Researcher: The target is the UPF0231 protein in the hemN 3' region of Mannheimia haemolytica.

Its sequence: MEYQFTHSIHGVVAKCSMDHEAFARWLNAEITENPSQLAPIFAEIEKCRAAFPNHYECVFEGREYSLYFDYDEVMAKANNLDAAFDDEEMEEGFQFYNEESIAFCGLDDFEKFLKAYQHFVQTYH

The starting nanobody binder: EVQLLESGGGLVQPGGSLRLSCAASGFVFSLRAMSWVRQAPGKGPEWVSGISSDGSSTYYARSVEGRFTISRDNSKNTLYLQMNSLRAEDTAVYYCAKNFGLPSNRRRYYISHRGQGTLVTVSS

This is the structural model for those sequences.
Amino acid sequence: MEYQFTHSIHGVVAKCSMDHEAFARWLNAEITENPSQLAPIFAEIEKCRAAFPNHYECVFEGREYSLYFDYDEVMAKANNLDAAFDDEEMEEGFQFYNEESIAFCGLDDFEKFLKAYQHFVQTYH
Amino acid sequence: EVQLLESGGGLVQPGGSLRLSCAASGFVFSLRAMSWVRQAPGKGPEWVSGISSDGSSTYYARSVEGRFTISRDNSKNTLYLQMNSLRAEDTAVYYCAKNFGLPSNRRRYYISHRGQGTLVTVSS
Repeated sequence: MEYQFTHSIHGVVAKCSMDHEAFARWLNAEITENPSQLAPIFAEIEKCRAAFPNHYECVFEGREYSLYFDYDEVMAKANNLDAAFDDEEMEEGFQFYNEESIAFCGLDDFEKFLKAYQHFVQTYH
Repeated sequence: EVQLLESGGGLVQPGGSLRLSCAASGFVFSLRAMSWVRQAPGKGPEWVSGISSDGSSTYYARSVEGRFTISRDNSKNTLYLQMNSLRAEDTAVYYCAKNFGLPSNRRRYYISHRGQGTLVTVSS
């Protein structure tokens, strides 16, 4: 996963490489207005690692994007991706994804992404 | 690095059988649910079958139920699909797929990785 952070007239903007755009959209939508929300996310990352090999999954529901992770992987997903489906008519979770709507990465890479964002904000106030 | 390598595809007559294999590496195979997905020419991908991390639960699309059997060998990090009573409509590229987390129900069945695929052609 590749990423960059920039200043714009509306604040810090994250961009991620193709196939990972949902992580940037999640960060821009859910975190950049209140970066203190990262602290509980870092705490849950440690809980997921400490729980291995036991079953444990963490969810951070945002307004537009939600974050899901376990000991090994992270998913960022637009909340409206599952809209208008019901259980009896639900197709399998394998669909062509819009990379802006859903993305996956390793937990270690995700943590590096968040720490890089935090460093950028601290360095370029 | 997650790697999924499918094999066992080929040309078969209607009513015939094939067994697909998938060699998995780069993750703890025994802790992940797995799926088979297929994509017919000119169509979108279709979920075919899924199996729980320990193999105790198996799931099938209605189009293949009773004809296909998913299995796994966690000691060999290998996923299998036994396909019997094959039909022309089963012609597709078949992908081994790793599920994100443990599945809770069918609509939460997200695939985080898939292999390169193996071609199955069912033709007279």

All structures and binding outcomes here are computed predictions, not measurements.

The first variant makes Phe27Arg in the binder's CDR1 loop and Arg107Val in CDR3. Phe27 grazes target Asp72, and Arg107 grazes target Asp87 and Met90. What happens?

Modeller: Predicted affinity falls, so the start remains the working design. No reliable pose emerges, and such faint original contacts do not explain the loss.

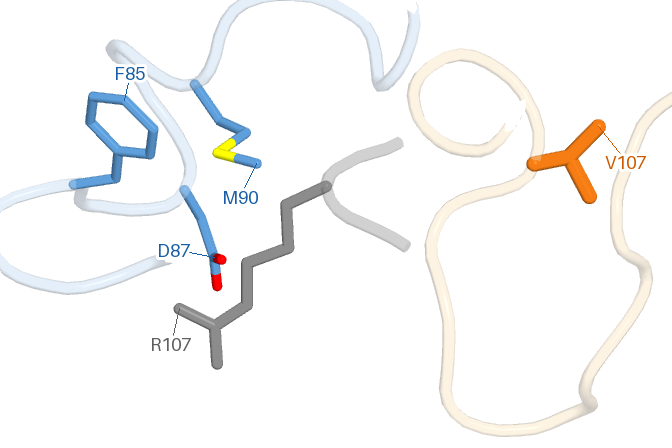
Arg107Val, overlaid on the earlier pose, with the old side chain gray, the new one orange, and target Phe85, Asp87 and Met90 blue. The close-ups each come from a single predicted structure, whose polar contacts are dashed; the description keeps to bonds found in a majority of the models.

Researcher: What about Tyr109Ala and Tyr110Arg in CDR3? Tyr109 brushes target Glu92, Gly93 and Phe94. Tyr110 lies against target Met75, Lys77, Ile102 and Phe104, and hydrogen-bonds to Asp82.

Modeller: The predicted effect is strongly negative, and the binder cannot be placed with confidence. Arginine may be repelled by target Lys77, though losing the ring at 109 could also matter.

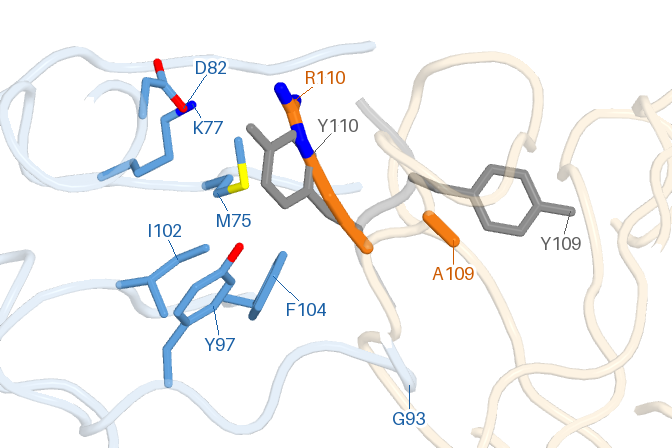
Tyr110Arg and Tyr109Ala, with target Met75, Lys77, Asp82 and Phe104.

Researcher: Also in CDR3, take Gly101Asn and Ser112Gly. Gly101 just reaches target Asp70, while Ser112 hydrogen-bonds to target Glu73 and rests on Phe104.

Modeller: Predicted affinity falls sharply, leaving no dependable pose. Glycine at 112 removes the hydroxyl and may loosen the backbone, but the asparagine could contribute too.

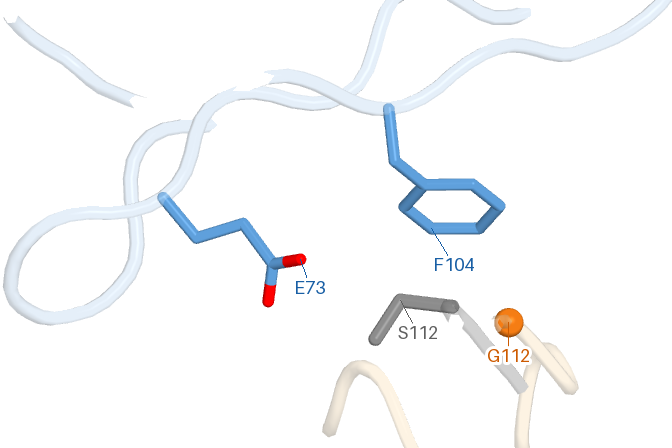
Ser112Gly, with target Glu73 and Phe104.

Researcher: How do Arg32Lys in CDR1 and Leu102Ile in CDR3 fare? Arg32 forms salt bridges with target Asp70, Asp72 and Glu73 and leans on Tyr71. Leu102 has no consistent contact.

Modeller: Predicted affinity rises, and both replacements enter the working design. Lys32 bridges only to target Asp72 and Glu73, binder Ile102 grazes target Glu57, Tyr68 and Met75, and framework Trp47 leaves target Glu92. These contacts offer no clear reason for the gain.

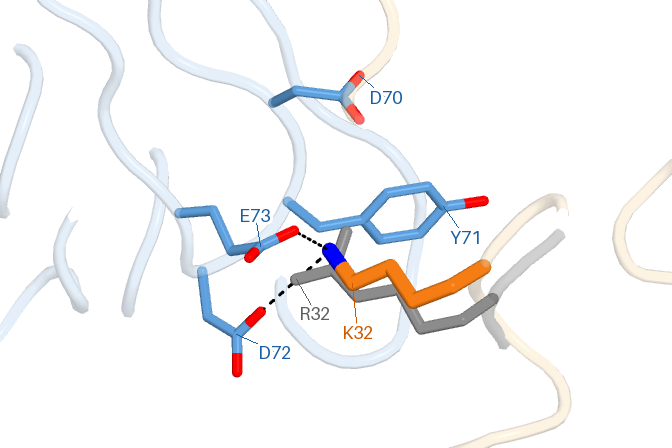
Arg32Lys, with target Asp70, Tyr71, Asp72 and Glu73.

Researcher: And Tyr109His with Tyr110Asp? Tyr109 now skims target Met90. Tyr110 keeps its earlier partners and also meets target Tyr97.

Modeller: Predicted affinity is about level, so the working design stays. In a shifted pose, His109 meets target Leu81 and Phe94, while Asp110 touches target Met75 and forms a salt bridge with Lys77. Binder Arg106 gains target Phe85, but binder Arg108 loses its bonds to target Asp82 and Phe85. The new charge pair may help offset the lost aromatic packing.

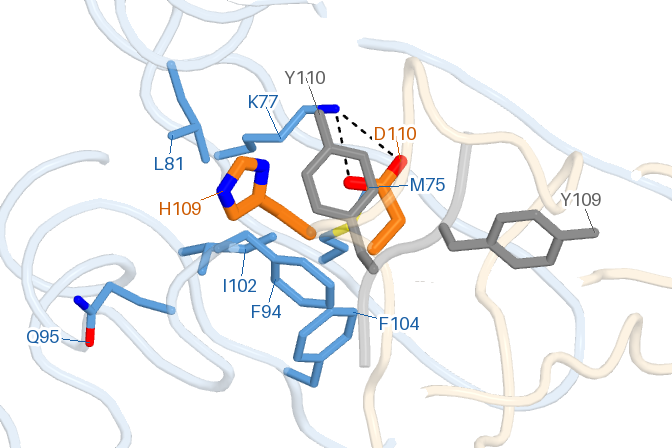
Tyr110Asp and Tyr109His, with target Met75, Lys77, Leu81 and Phe94.

Researcher: Consider Lys98Ile and Phe100Trp in CDR3. Lys98 forms a salt bridge with target Glu73, and Phe100 sits against target Tyr68, Asp70, Glu73, Val74, Met75 and Phe104.

Modeller: There is a large fall in predicted affinity, with no trustworthy pose. A charge pair is removed and tryptophan may be too bulky for the site; either could be responsible.

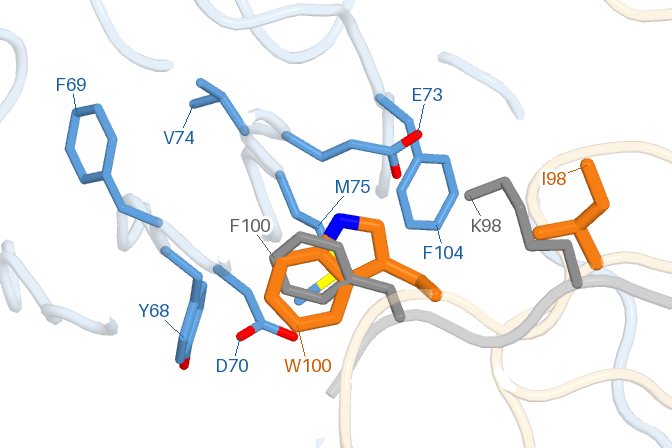
Phe100Trp and Lys98Ile, with target Tyr68, Glu73, Met75 and Phe104.

Researcher: What of Phe100Ile at that same site, together with His113Tyr in CDR3? His113 only brushes target Glu73.

Modeller: The predicted effect is again strongly negative, and the pose is uncertain. Branched isoleucine may cover the target's strands less well than a flat phenyl ring. Both variants at 100 suggest a close fit for phenylalanine, though neither isolates it.

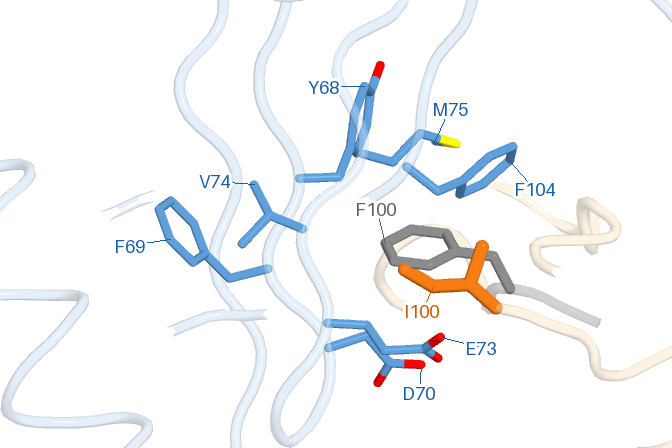
Phe100Ile, with target Tyr68, Val74, Met75 and Phe104.

Researcher: Next come Asn99Asp and Tyr109Trp in CDR3. Asn99 lightly touches target Glu73, as Tyr109 does target Met90.

Modeller: Predicted affinity falls. The pose moves, Asp99 has no lasting contact, and Trp109 grazes target Phe94. Binder Lys32, Lys98 and Ser112 gain polar contacts, but Phe100 loses target Val74 and Arg108 loses its hydrogen bond to the target's Phe85 backbone. An acid near target Glu73 may be unfavorable.

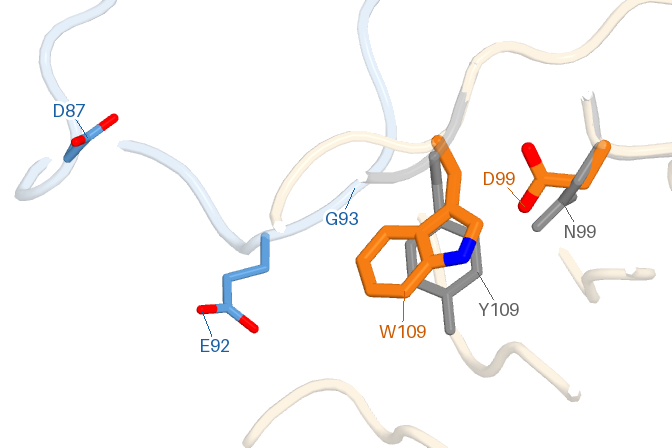
Tyr109Trp and Asn99Asp, with target Asp87, Glu92 and Gly93.

Researcher: Suppose that position takes Asn99Val, alongside Asn105Asp at a CDR3 position with no regular target partner?

Modeller: The predicted effect is negative. Val99 packs against target Phe94, and Asp105 finds no partner. Among other changes, binder Lys32 trades target Asp72 for Asp70, and Tyr110 loses its hydrogen bond to target Asp82. Extra negative charge may suit this acidic surface poorly.

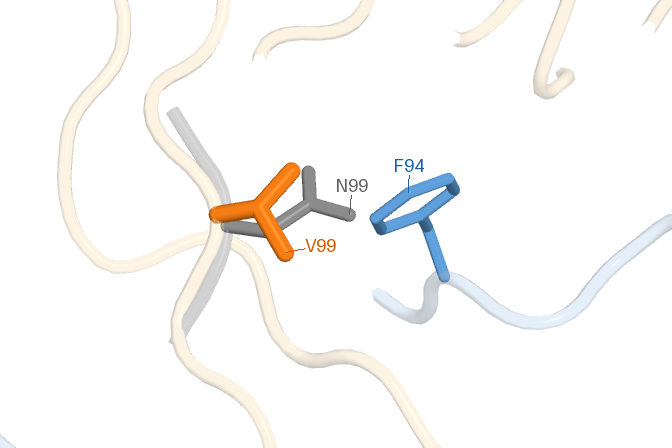
Asn99Val, with target Phe94.

Researcher: What follows from Ile102Val and Arg106Leu in CDR3? Binder Ile102 grazes target Glu57, Tyr68 and Met75, and Arg106 has no stable contact.

Modeller: Predicted affinity is essentially unchanged, and neither is kept. Neither new side chain engages the target steadily, and binder Arg108 loses its backbone bond with target Phe85. The replaced side chains probably contribute little directly.

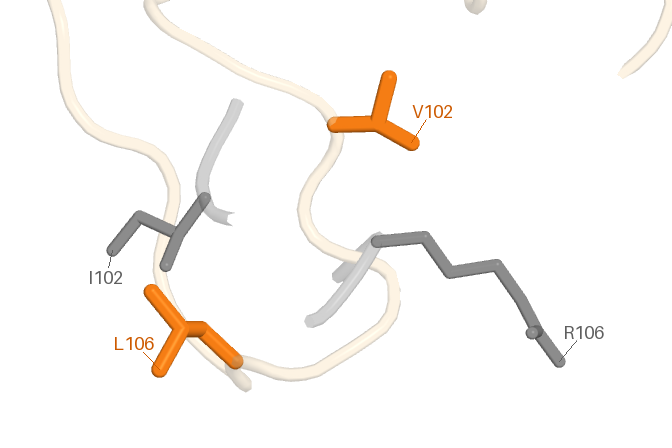
Ile102Val and Arg106Leu, with the old binder overlaid on the new pose and no target residue near enough to draw.

Researcher: And Val28Ala in CDR1 with Arg107Glu in CDR3? Val28 skims target Phe52, while Arg107 now has no consistent partner.

Modeller: With this pair, predicted affinity falls. Ala28 still skims target Phe52, Glu107 brushes target Met90, and binder Arg108 again loses its bond to target Phe85. Reversing a positive charge beside an acidic target loop is a plausible cost.

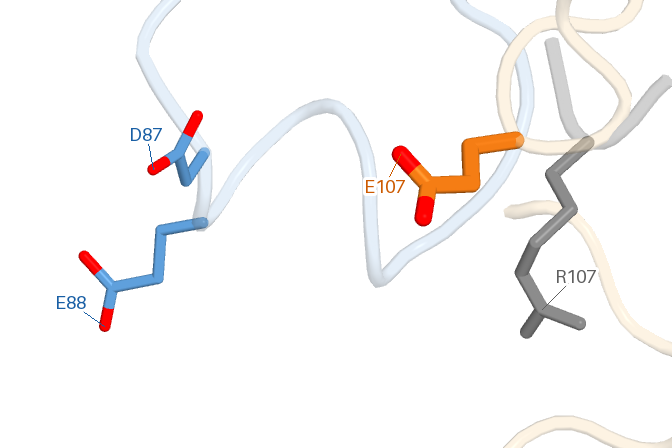
Arg107Glu, with target Asp87 and Glu88.

Researcher: How about Arg107Lys and Arg108Lys? Unlike its neighbor, Arg108 is engaged: it forms a salt bridge with target Asp82, lies against Phe85 and hydrogen-bonds to that residue's backbone.

Modeller: The predicted effect is roughly neutral, so the arginines stay. Lys107 makes no steady contact, and Lys108 only grazes target Asp82 and Asp86. Positive charge may matter more here than arginine's particular bonds.

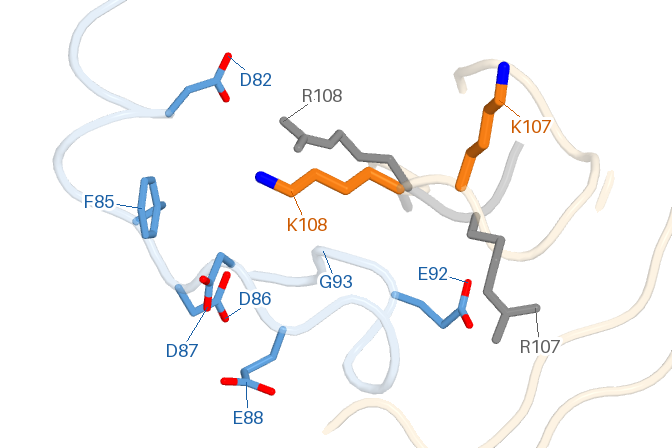
Arg108Lys and Arg107Lys, with target Asp82, Phe85, Asp86 and Asp87.

Researcher: Take Tyr110Phe with Ser112Gly. Tyr110 covers the target patch around Met75 and hydrogen-bonds to target Asp82; Ser112 now just rests on target Phe104.

Modeller: Predicted affinity falls steeply, and no convincing pose is found. Both hydroxyls are gone. Ser112Gly features in two large losses, which casts suspicion on it, but it never appears alone.

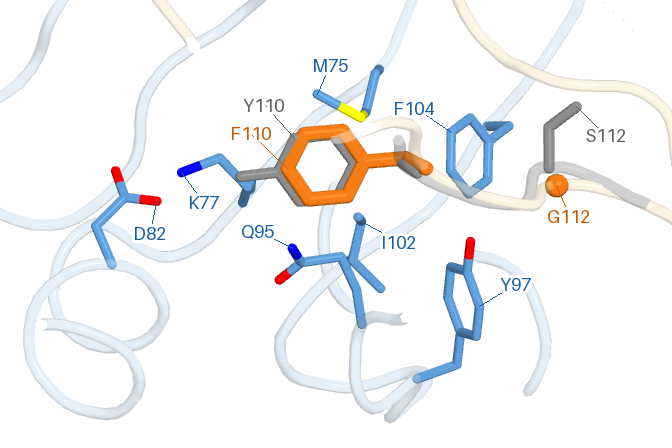
Tyr110Phe and Ser112Gly, with target Met75, Lys77, Asp82 and Phe104.

Researcher: What do Lys32Tyr and Gly101Phe do? Lys32 pairs with target Asp72 and Glu73, and Gly101 brushes target Asp70.

Modeller: Their predicted effect is negative. Tyr32 leans on target Tyr71 and hydrogen-bonds to Asp72, while Phe101 merely brushes target Asp70. Binder residues 108 to 110 gain contacts, but the lost salt bridges may outweigh them.

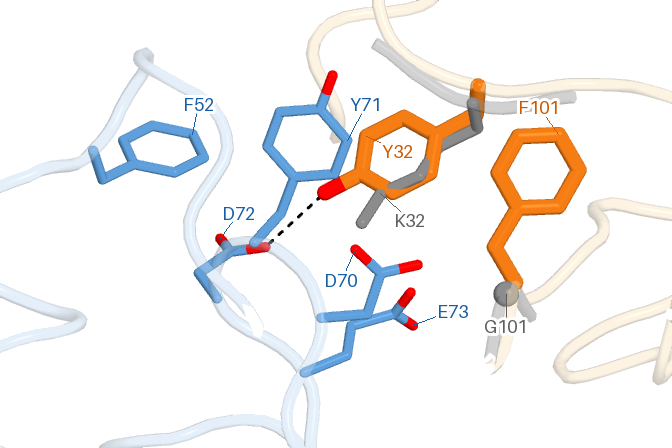
Lys32Tyr and Gly101Phe, with target Asp70, Tyr71, Asp72 and Glu73.

Researcher: And Ile102Gly with Tyr109Trp? Both binder residues make only light contact, Ile102 with target Glu57, Tyr68 and Met75, and Tyr109 with target Met90.

Modeller: Predicted affinity rises, making this the working design. The pose shifts: Trp109 settles on target Gly93, Gly102 grazes target Asp70, and binder Arg108 loses its bond to target Phe85. Glycine may let the loop rearrange around the larger ring. Tyr109Trp accompanies a loss when paired with Asn99Asp, so its partner seems to matter.

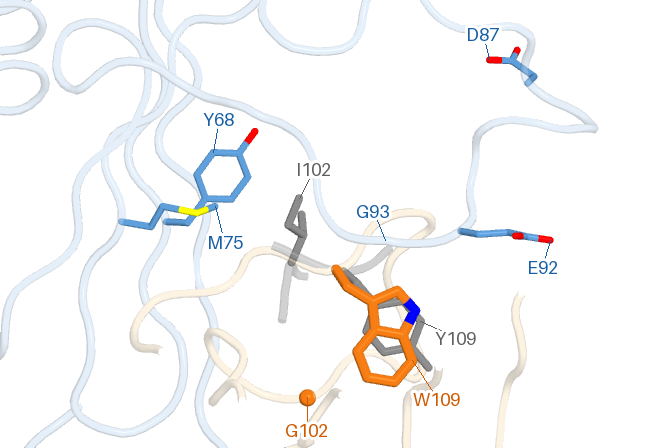
Tyr109Trp and Ile102Gly, with target Tyr68, Met75, Glu92 and Gly93.

Researcher: What about Asn99Leu and Ile111Val in CDR3? Asn99 still skims target Glu73, and Ile111 lies against target Phe94.

Modeller: The predicted effect is positive, and both join the working design. With another pose shift, Leu99 grazes target Phe85 and Val111 meets target Phe94 and Phe96. Binder Val37 gains target Phe96 and Pro103 gains target Tyr68, while Trp47 leaves target Phe94. The pair may seat the binder better against the target's aromatic loop residues.

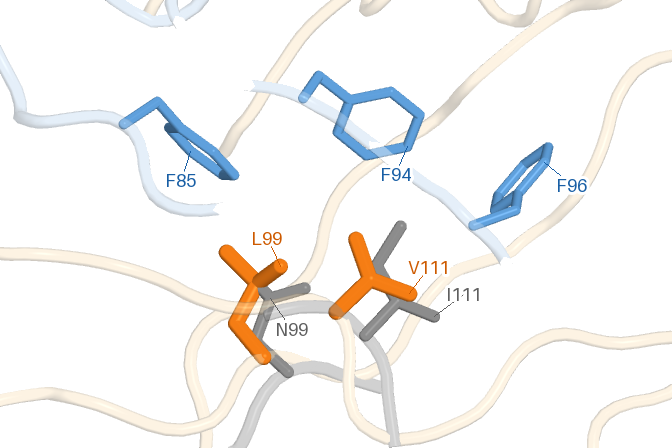
Ile111Val and Asn99Leu, with target Phe85, Phe94 and Phe96.

Researcher: Which design comes out best overall?

Modeller: This last working design, carrying Arg32Lys, Asn99Leu, Leu102Gly (by way of isoleucine), Tyr109Trp and Ile111Val. Its predicted affinity is far above the start's, and its interface is modelled with moderate confidence.

Its sequence: EVQLLESGGGLVQPGGSLRLSCAASGFVFSLKAMSWVRQAPGKGPEWVSGISSDGSSTYYARSVEGRFTISRDNSKNTLYLQMNSLRAEDTAVYYCAKLFGGPSNRRRWYVSHRGQGTLVTVSS

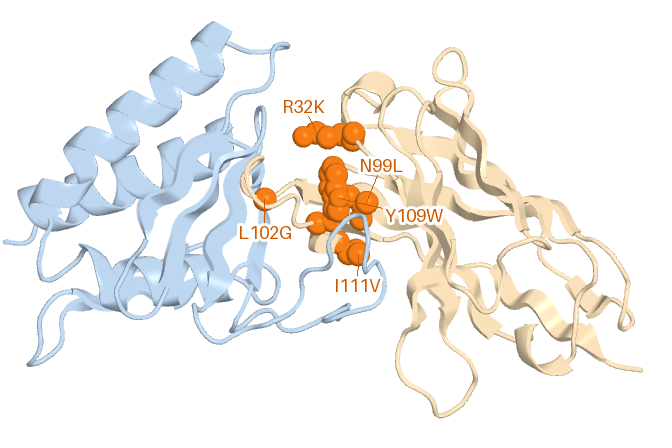
The final complex, with the target pale blue, the binder pale orange and side chains that differ from the start as orange spheres.

Researcher: What does this target want from a binder?

Modeller: The predictions favor nonpolar packing bordered by positive charge, though paired replacements leave each position's role an inference. On the target's strands, around Met75 and Phe104, they favor binder Phe100, Tyr110 and Ser112. Aspartate at 110 is tolerated alongside His109, perhaps by pairing with target Lys77.

Target Phe94 and Phe96 suit hydrophobic partners, here binder Val111 and framework Val37 and Pro45. Leucine at 99 is favored together with Val111, and flexible Gly102 together with Trp109, which ends up against target Phe85 with a hydrogen bond between their backbones. Binder Lys32 and Lys98 answer target Glu73, and binder Arg108 answers target Asp82.

The predictions argue against resizing binder Phe100, removing the charge at 32 or 98, placing arginine at 110 or glycine at 112, and adding acids at 99, 105 or 107.